# Minibinder mutations against a Geobacter tetratricopeptide repeat protein

The binder covers a mostly helical surface of a tetratricopeptide repeat protein from Geobacter, where aromatic and aliphatic side chains lie among charged ones.

Target sequence: MKRITDVPNTSKEMQKLYDKFWDESGDFRKLLPEIDAFLQKYPNYVEALVLKARSLMAIGRNNEALKCLKMAKRADRWRLIGRFDEAEIYLDKKKHEESVKVYVEAVKAYAVELKNGMDSYLLCCNSESKEKLKELTQQALADFFAQDEENKPFEKLLGNFMKMKDEFRDN

Starting minibinder, 80 residues: SKVSRFEQKIFNLVFKILEKLSESEVEEILRALLERAGDNPDYVVVFLKSFKKYLASGGSSESQEKVLRAIDRVLKFLNQ

Co-folded model of the target and the binder:
Amino acid sequence: MKRITDVPNTSKEMQKLYDKFWDESGDFRKLLPEIDAFLQKYPNYVEALVLKARSLMAIGRNNEALKCLKMAKRADRWRLIGRFDEAEIYLDKKKHEESVKVYVEAVKAYAVELKNGMDSYLLCCNSESKEKLKELTQQALADFFAQDEENKPFEKLLGNFMKMKDEFRDN
Amino acid sequence: SKVSRFEQKIFNLVFKILEKLSESEVEEILRALLERAGDNPDYVVVFLKSFKKYLASGGSSESQEKVLRAIDRVLKFLNQ
Repeated sequence: MKRITDVPNTSKEMQKLYDKFWDESGDFRKLLPEIDAFLQKYPNYVEALVLKARSLMAIGRNNEALKCLKMAKRADRWRLIGRFDEAEIYLDKKKHEESVKVYVEAVKAYAVELKNGMDSYLLCCNSESKEKLKELTQQALADFFAQDEENKPFEKLLGNFMKMKDEFRDN
Repeated sequence: SKVSRFEQKIFNLVFKILEKLSESEVEEILRALLERAGDNPDYVVVFLKSFKKYLASGGSSESQEKVLRAIDRVLKFLNQ
């Protein structure tokens, strides 16, 4: 396993905010000012913007949350985080076409990140381990699109179940 | 809920892949994702922490505990 890069102090501060978000006794009213204080120091920090959006969604302030999610996407359009939250807000607003579009993009981006992690692992693996991981990924994706009624429309829209499958198979 | 229903679907997908692997294979994959993150590991770390909390809230199984241990080791390594 290659060495993991040292975590910067800003990342450690961000992770503490995230831990508070997941605290079972968490109070989003108290958390929001802490996130805002962090964002005053780092205005375009993607993970903090998404955490703010999630905290706002938890207290029903979805329009403000959507603004935060759009800011996060503008700051780094390649970042997966927050895309599912955006799709959820559009669904709540009954903007079904927008929700599906965002969800499809998020699933594709996630598949790319998983493939990149697999490629790094596979550089160090024998060919049996590569085939095992590819087969498991293919089966899990097939099950994902087949078993959940909410996912079946996305299979057609992705048009790429076989394409995502091919991306995991070396072309 | 703290996790959107769409994100829950992705967590379940990832778990279905990881539960078929050994604990060491899971740990190696997670470390590889962090290596790909380079200088900004936050999106991977936030994903792993969210995933951990989601799995822990869903009950207990041997496969779930295996994946949770691998996540914990990777996150602990980052704090060294």

All structures and binding effects here are computed, and however reasonable they look, none has been measured. Each candidate adds mutations to the incumbent, the best binder so far, and is compared with it. The starting design has no reliably modelled position on the target.

## Y43Q + V46M + K53G

This combination is computed to be favorable and becomes the incumbent. The binder's third helix now has a defined position: Gln43 hydrogen-bonds to the backbone of target Leu80, and Met46 nestles among target Tyr18, Glu47, Val50, Leu51, Arg54 and Ile81. Gly53 only grazes target Trp22. Flexible methionine plausibly suits this largely nonpolar hollow, but no mutation is isolated.

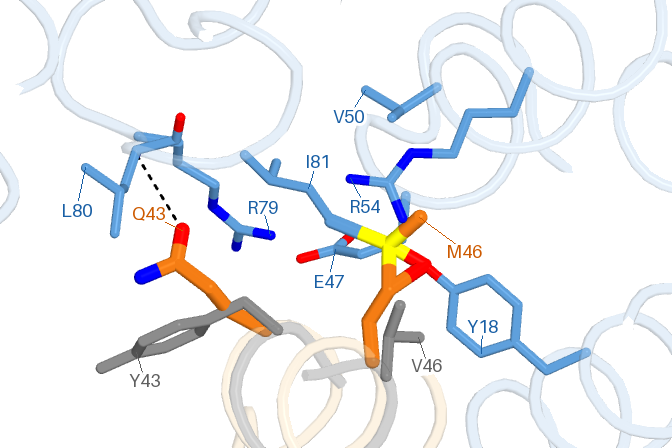
V46M and Y43Q (old side chains gray, new orange) near target Tyr18, Glu47, Leu80 and Ile81 (blue). Each close-up shows one of several predicted models, with close polar atoms joined by dashes; only those that persist from model to model count as bonds in the text.

## R36N

R36N is computed to be neutral, so Arg36 stays. In helix 2, arginine forms a salt bridge with target Glu113, whereas the shorter, uncharged asparagine just brushes target Asn116 and Ser120. The bridge seems dispensable here.

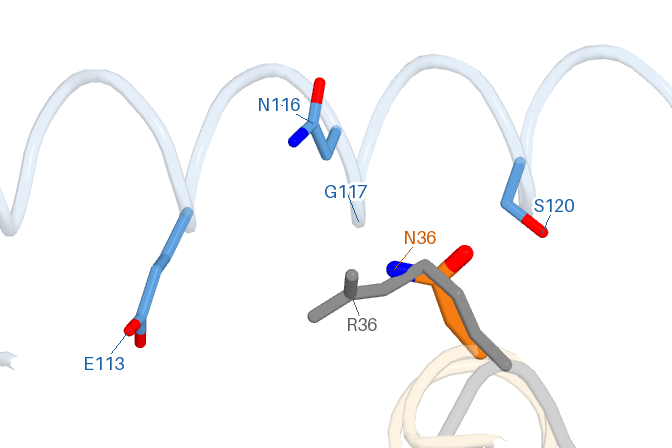
R36N with target Glu113, Asn116 and Ser120.

## E7M + I10E + E35Y

Together these are computed to be strongly unfavorable, and the binder can no longer be placed reliably. In helix 1, Met7 cannot replace Glu7's salt bridge to target Arg54, and Glu10 puts a charge where isoleucine lay against target Phe84 and Tyr110. Either could be costly, as could replacing Glu35 beside target Met1.

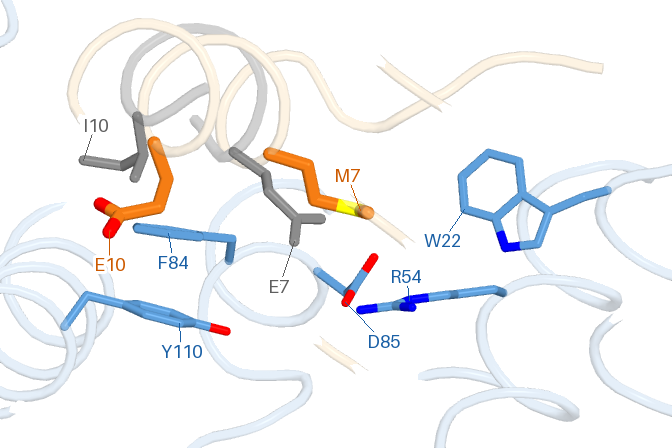
I10E and E7M with target Arg54, Phe84 and Tyr110.

## K2M + E7D + L78R

A large unfavorable effect is computed, with no dependable binding geometry. Met2 drops the charge of a loop lysine lying on target Phe21, Trp22 and Phe28. Asp7 may be too short to reach target Arg54, and Arg78 brings charge to a nonpolar contact with target Ile4 and Val7. Their shares are unresolved.

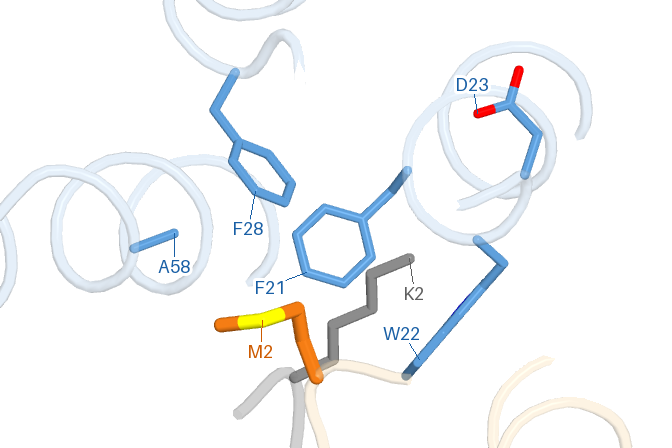
K2M with target Phe21, Trp22 and Phe28.

## F6G

F6G is computed to make little difference and is not kept. Phe6, in helix 1, covers target Phe84, Ala87, Glu88, Leu91 and Tyr103, and glycine gives up nearly all of that. Binder Ser4 moves against target Phe84, perhaps compensating.

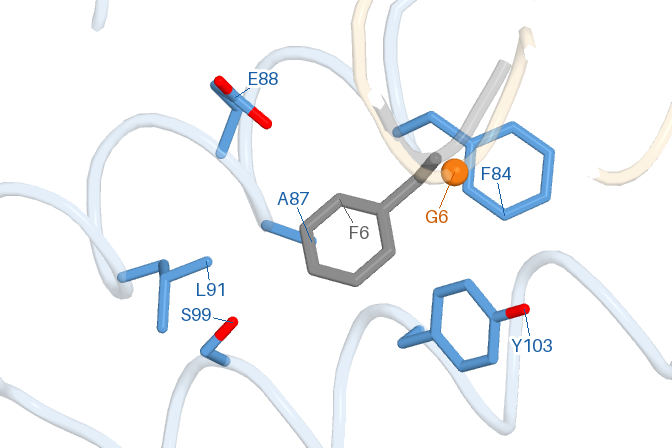
F6G with target Phe84, Glu88, Leu91 and Tyr103.

## K2L + V14I + Q43P

The computed effect is roughly neutral, and the incumbent stands. Leu2 keeps lysine's aromatic partners but loses the hydrogen bond to the backbone of target Phe21. Pro43 trades the bond to target Leu80 for contact with target Arg79, while position 14 makes no lasting contact either way. Neither bond appears essential.

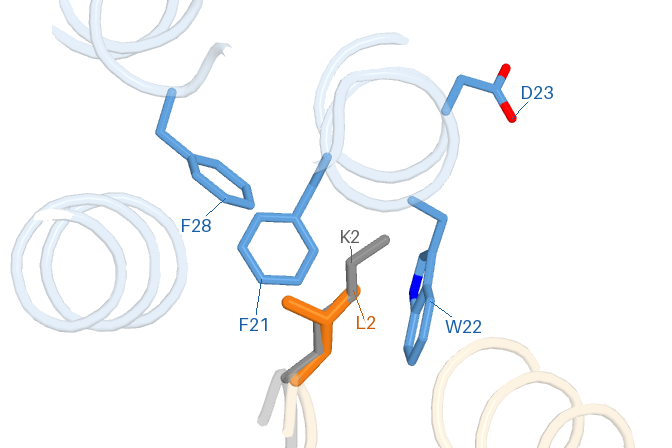
K2L with target Phe21, Trp22 and Phe28.

## I29V + K49Y

This pair is computed to be unfavorable and leaves the binder's position uncertain. Val29 shortens a helix 2 side chain resting on target Tyr121. Tyr49 replaces a helix 3 lysine that touches target Gln15 and Tyr18 and pairs with target Asp19. Either change could be responsible.

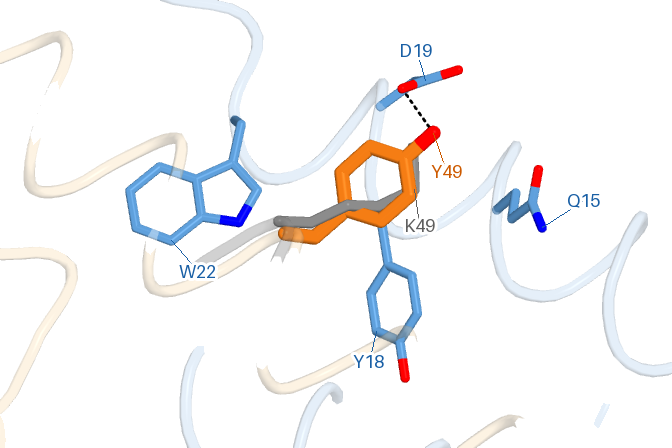
K49Y with target Gln15, Tyr18 and Asp19.

## R5K + F6E + A32Y

The trio is computed to be highly unfavorable, with no trustworthy complex. Arg5 had salt bridges to target Glu88 and Asp92, which lysine may not reproduce. Glu6 places an acid beside target Glu88, and Tyr32 may crowd target Ser120, where alanine fitted.

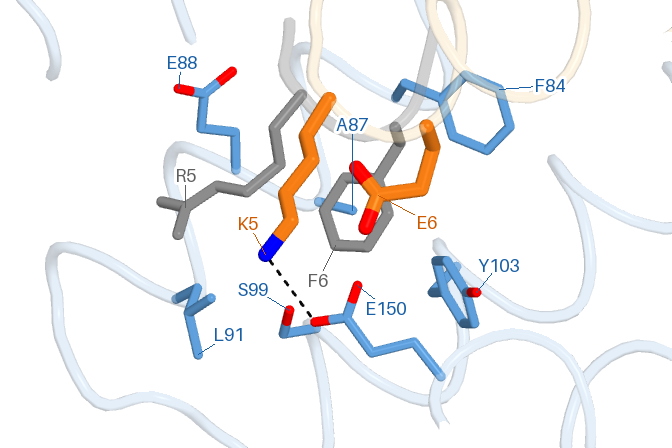
F6E and R5K with target Phe84, Glu88 and Leu91.

## K2N + F6Y

These mutations are computed to be unfavorable, and the binder again lacks a reliable placement. Asn2 offers the target's aromatic rings less nonpolar surface than lysine, while Tyr6 adds a hydroxyl to the patch around target Phe84 and Tyr103. The two effects cannot be separated.

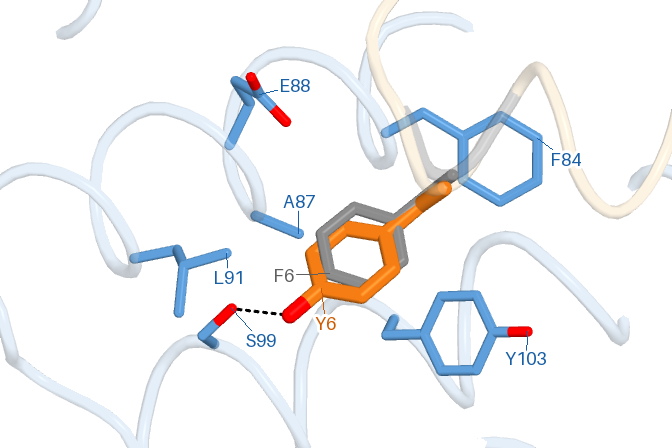
F6Y with target Phe84, Leu91 and Tyr103.

## L33F

L33F is computed to be strongly favorable and joins the incumbent. Leucine in helix 2 touches only target Gly117, whereas phenylalanine also reaches target Leu114 and Met118. Glycine's lack of a side chain probably leaves a recess that the ring fills. Binder Ile17 also gains contact with target Leu136.

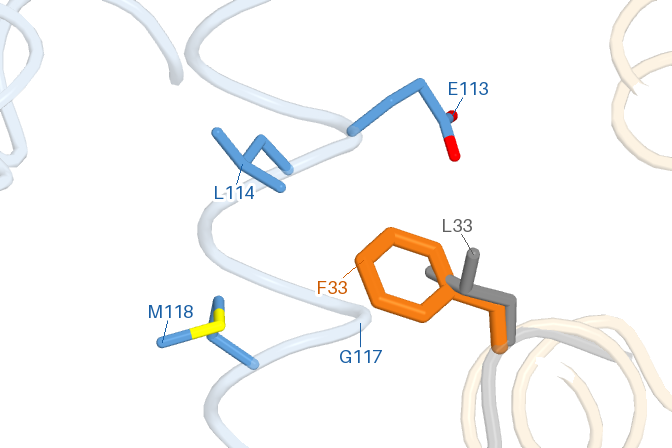
L33F with target Leu114, Gly117 and Met118.

## N40R + V45L + F77E

Computed to be favorable, all three are carried forward. Loop residue Asn40 has no steady partner, but Arg40 hydrogen-bonds to target Tyr45 and forms a salt bridge with target Glu47, despite the nearby positive charge of target Arg79. Leu45 keeps valine's contact with target Gln15, and Glu77 largely leaves target Ile4. The new polar contacts may help, though the credit is shared.

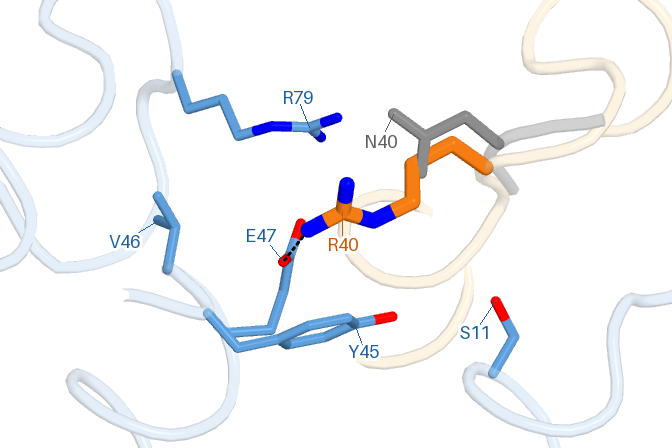
N40R with target Tyr45, Glu47 and Arg79.

## F6L

The computed effect of F6L is unfavorable. Leucine retains target Phe84, Ala87 and Tyr103 but loses target Glu88 and Leu91. Lost coverage alone cannot explain this, since glycine lost more without penalty.

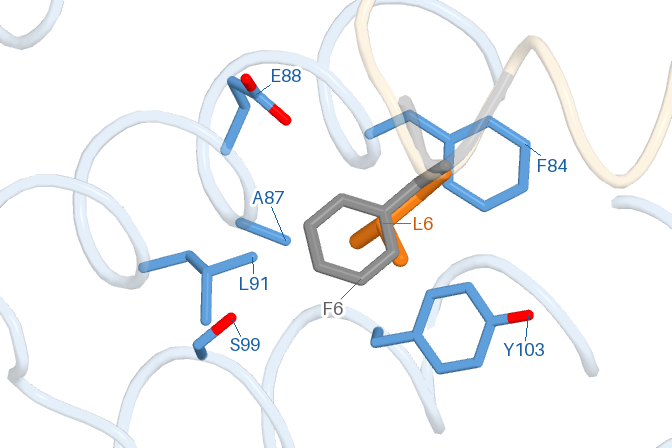
F6L with target Phe84, Ala87 and Tyr103.

## F6G

On the present incumbent, F6G is computed to be favorable and is adopted. Glycine again scarcely reaches target Phe84 and Tyr103, but binder Leu13 gains target Leu114 and binder Ser50 gains target Trp22, while binder Lys9 loses its salt bridge to target Glu150. Removing the ring may let the helices settle differently, a benefit that seems to depend on the intervening mutations.

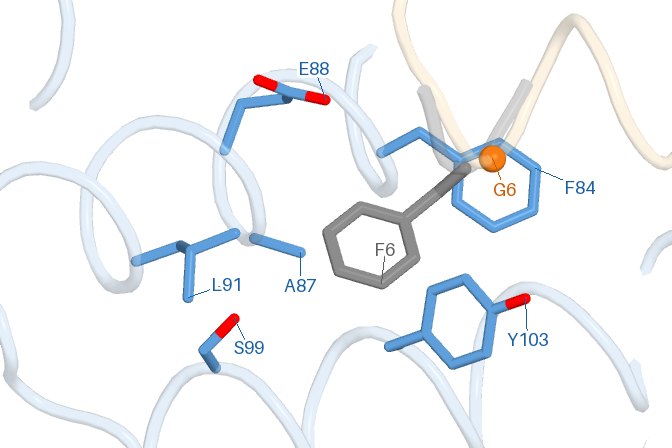
F6G with target Phe84 and Tyr103.

## M46L

M46L is computed to be unfavorable, so methionine stays. Leucine still touches target Tyr18 and Glu47 but misses target Ile81, and binder Asp42 loses its hold on target Met14 and Gln15. The hollow seems to prefer a longer, unbranched chain.

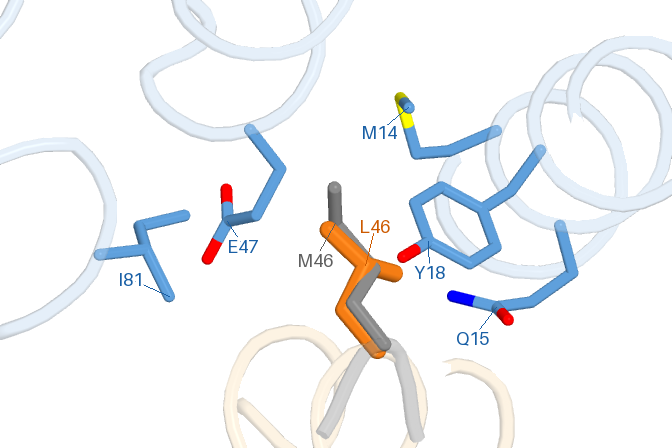
M46L with target Tyr18, Glu47 and Ile81.

## K2R + K49Y

For this candidate the computed effect is strongly unfavorable. Arg2 keeps lysine's contacts and adds a hydrogen bond to the backbone of target Asp23. Tyr49 stays against target Gln15 and Tyr18 but gives up the salt bridge to target Asp19, and binder Arg40 loses its bridge to target Glu47. These changes do not clearly explain so large a drop.

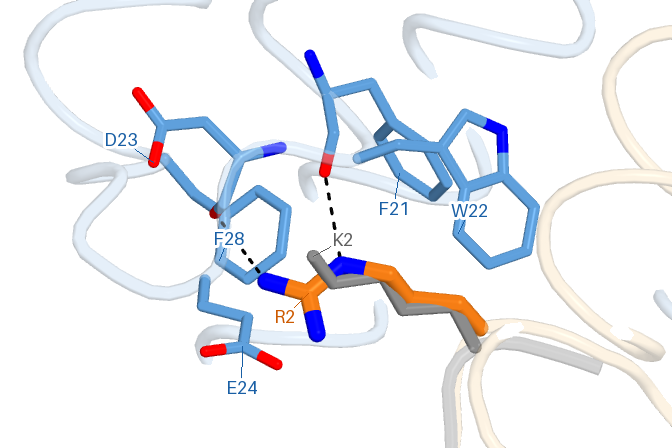
K2R with target Phe21, Trp22 and Asp23.

## G6F + M46V

Restoring these two starting residues is computed to be very unfavorable. Phe6 recovers its broad contact around target Phe84, but the short Val46 loses target Glu47, and binder Leu13 leaves target Leu114. This agrees with the separate results favoring glycine at 6 and methionine at 46.

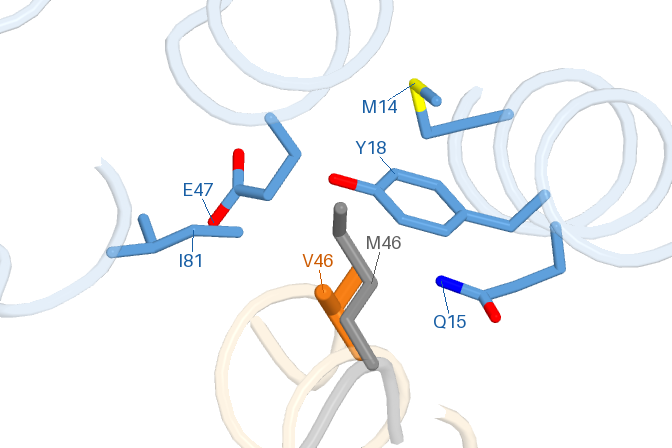
M46V with target Tyr18, Glu47 and Ile81.

## V44L + K49Y

This pairing is computed to be favorable and becomes the incumbent. Neither valine nor leucine at 44 steadily touches the target. Tyr49 hydrogen-bonds to target Gln15 and rests on target Tyr18, again without the bridge to target Asp19. Binder Met46 gains target Val50 and Leu51, while binder Arg40 loses its bridge to target Glu47. Leu44 may adjust the binder's internal packing. K49Y also appears in two unfavorable candidates, so its value is uncertain and may depend on the accompanying mutation.

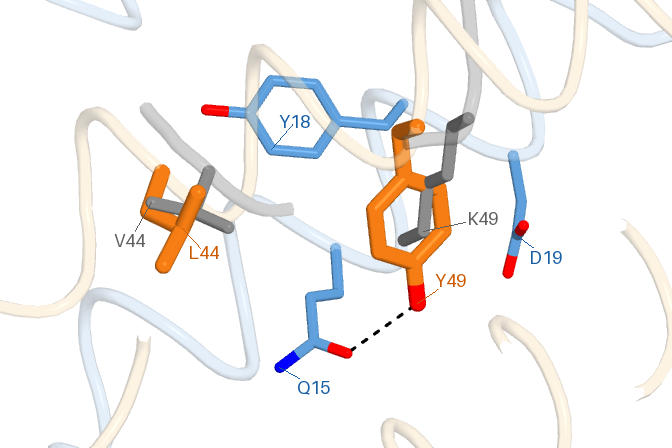
K49Y and V44L with target Gln15, Tyr18 and Asp19.

## The resulting design

The best design overall carries F6G + L33F + N40R + Y43Q + V44L + V45L + V46M + K49Y + K53G + F77E. It is computed to be far more favorable than the start, with a confidently predicted interface.

Final sequence: SKVSRGEQKIFNLVFKILEKLSESEVEEILRAFLERAGDRPDQLLMFLYSFKGYLASGGSSESQEKVLRAIDRVLKELNQ

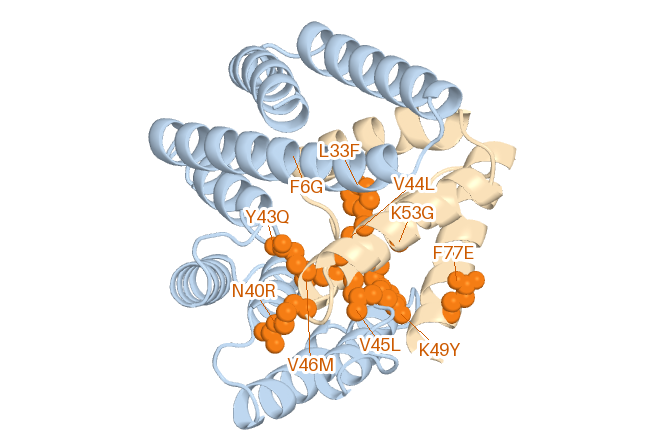
The whole final complex, with the target pale blue, the binder pale orange and side chains differing from the start as orange spheres.

## What the target wants

The predictions most clearly favor an aromatic ring at binder position 33, over target Gly117 and Met118, and methionine at 46, in the hollow by target Tyr18 and Ile81. Glycine is preferred at 6 once the other mutations are present.

Nonpolar binder residues carry much of the remaining modelled interface: Ile10 on target Phe84 and Tyr110, Leu13 on target Leu114 and Phe144, and Ile29 on target Tyr121. Binder Glu7 pairs with target Arg54, and binder Gln43 bonds to the backbone of target Leu80 and Ile81. None of these is tested alone. At binder position 2, lysine or leucine can cover target Phe21 and Trp22.

The predictions disfavor leucine at 6 and shorter, branched side chains at 46. Charges at nonpolar positions 10 and 78 and bulk at 32 also look risky, though they are tried only in combinations. Salt bridges and added contacts are unreliable guides, since some bridges go without predicted cost and a broad contact can be worth removing.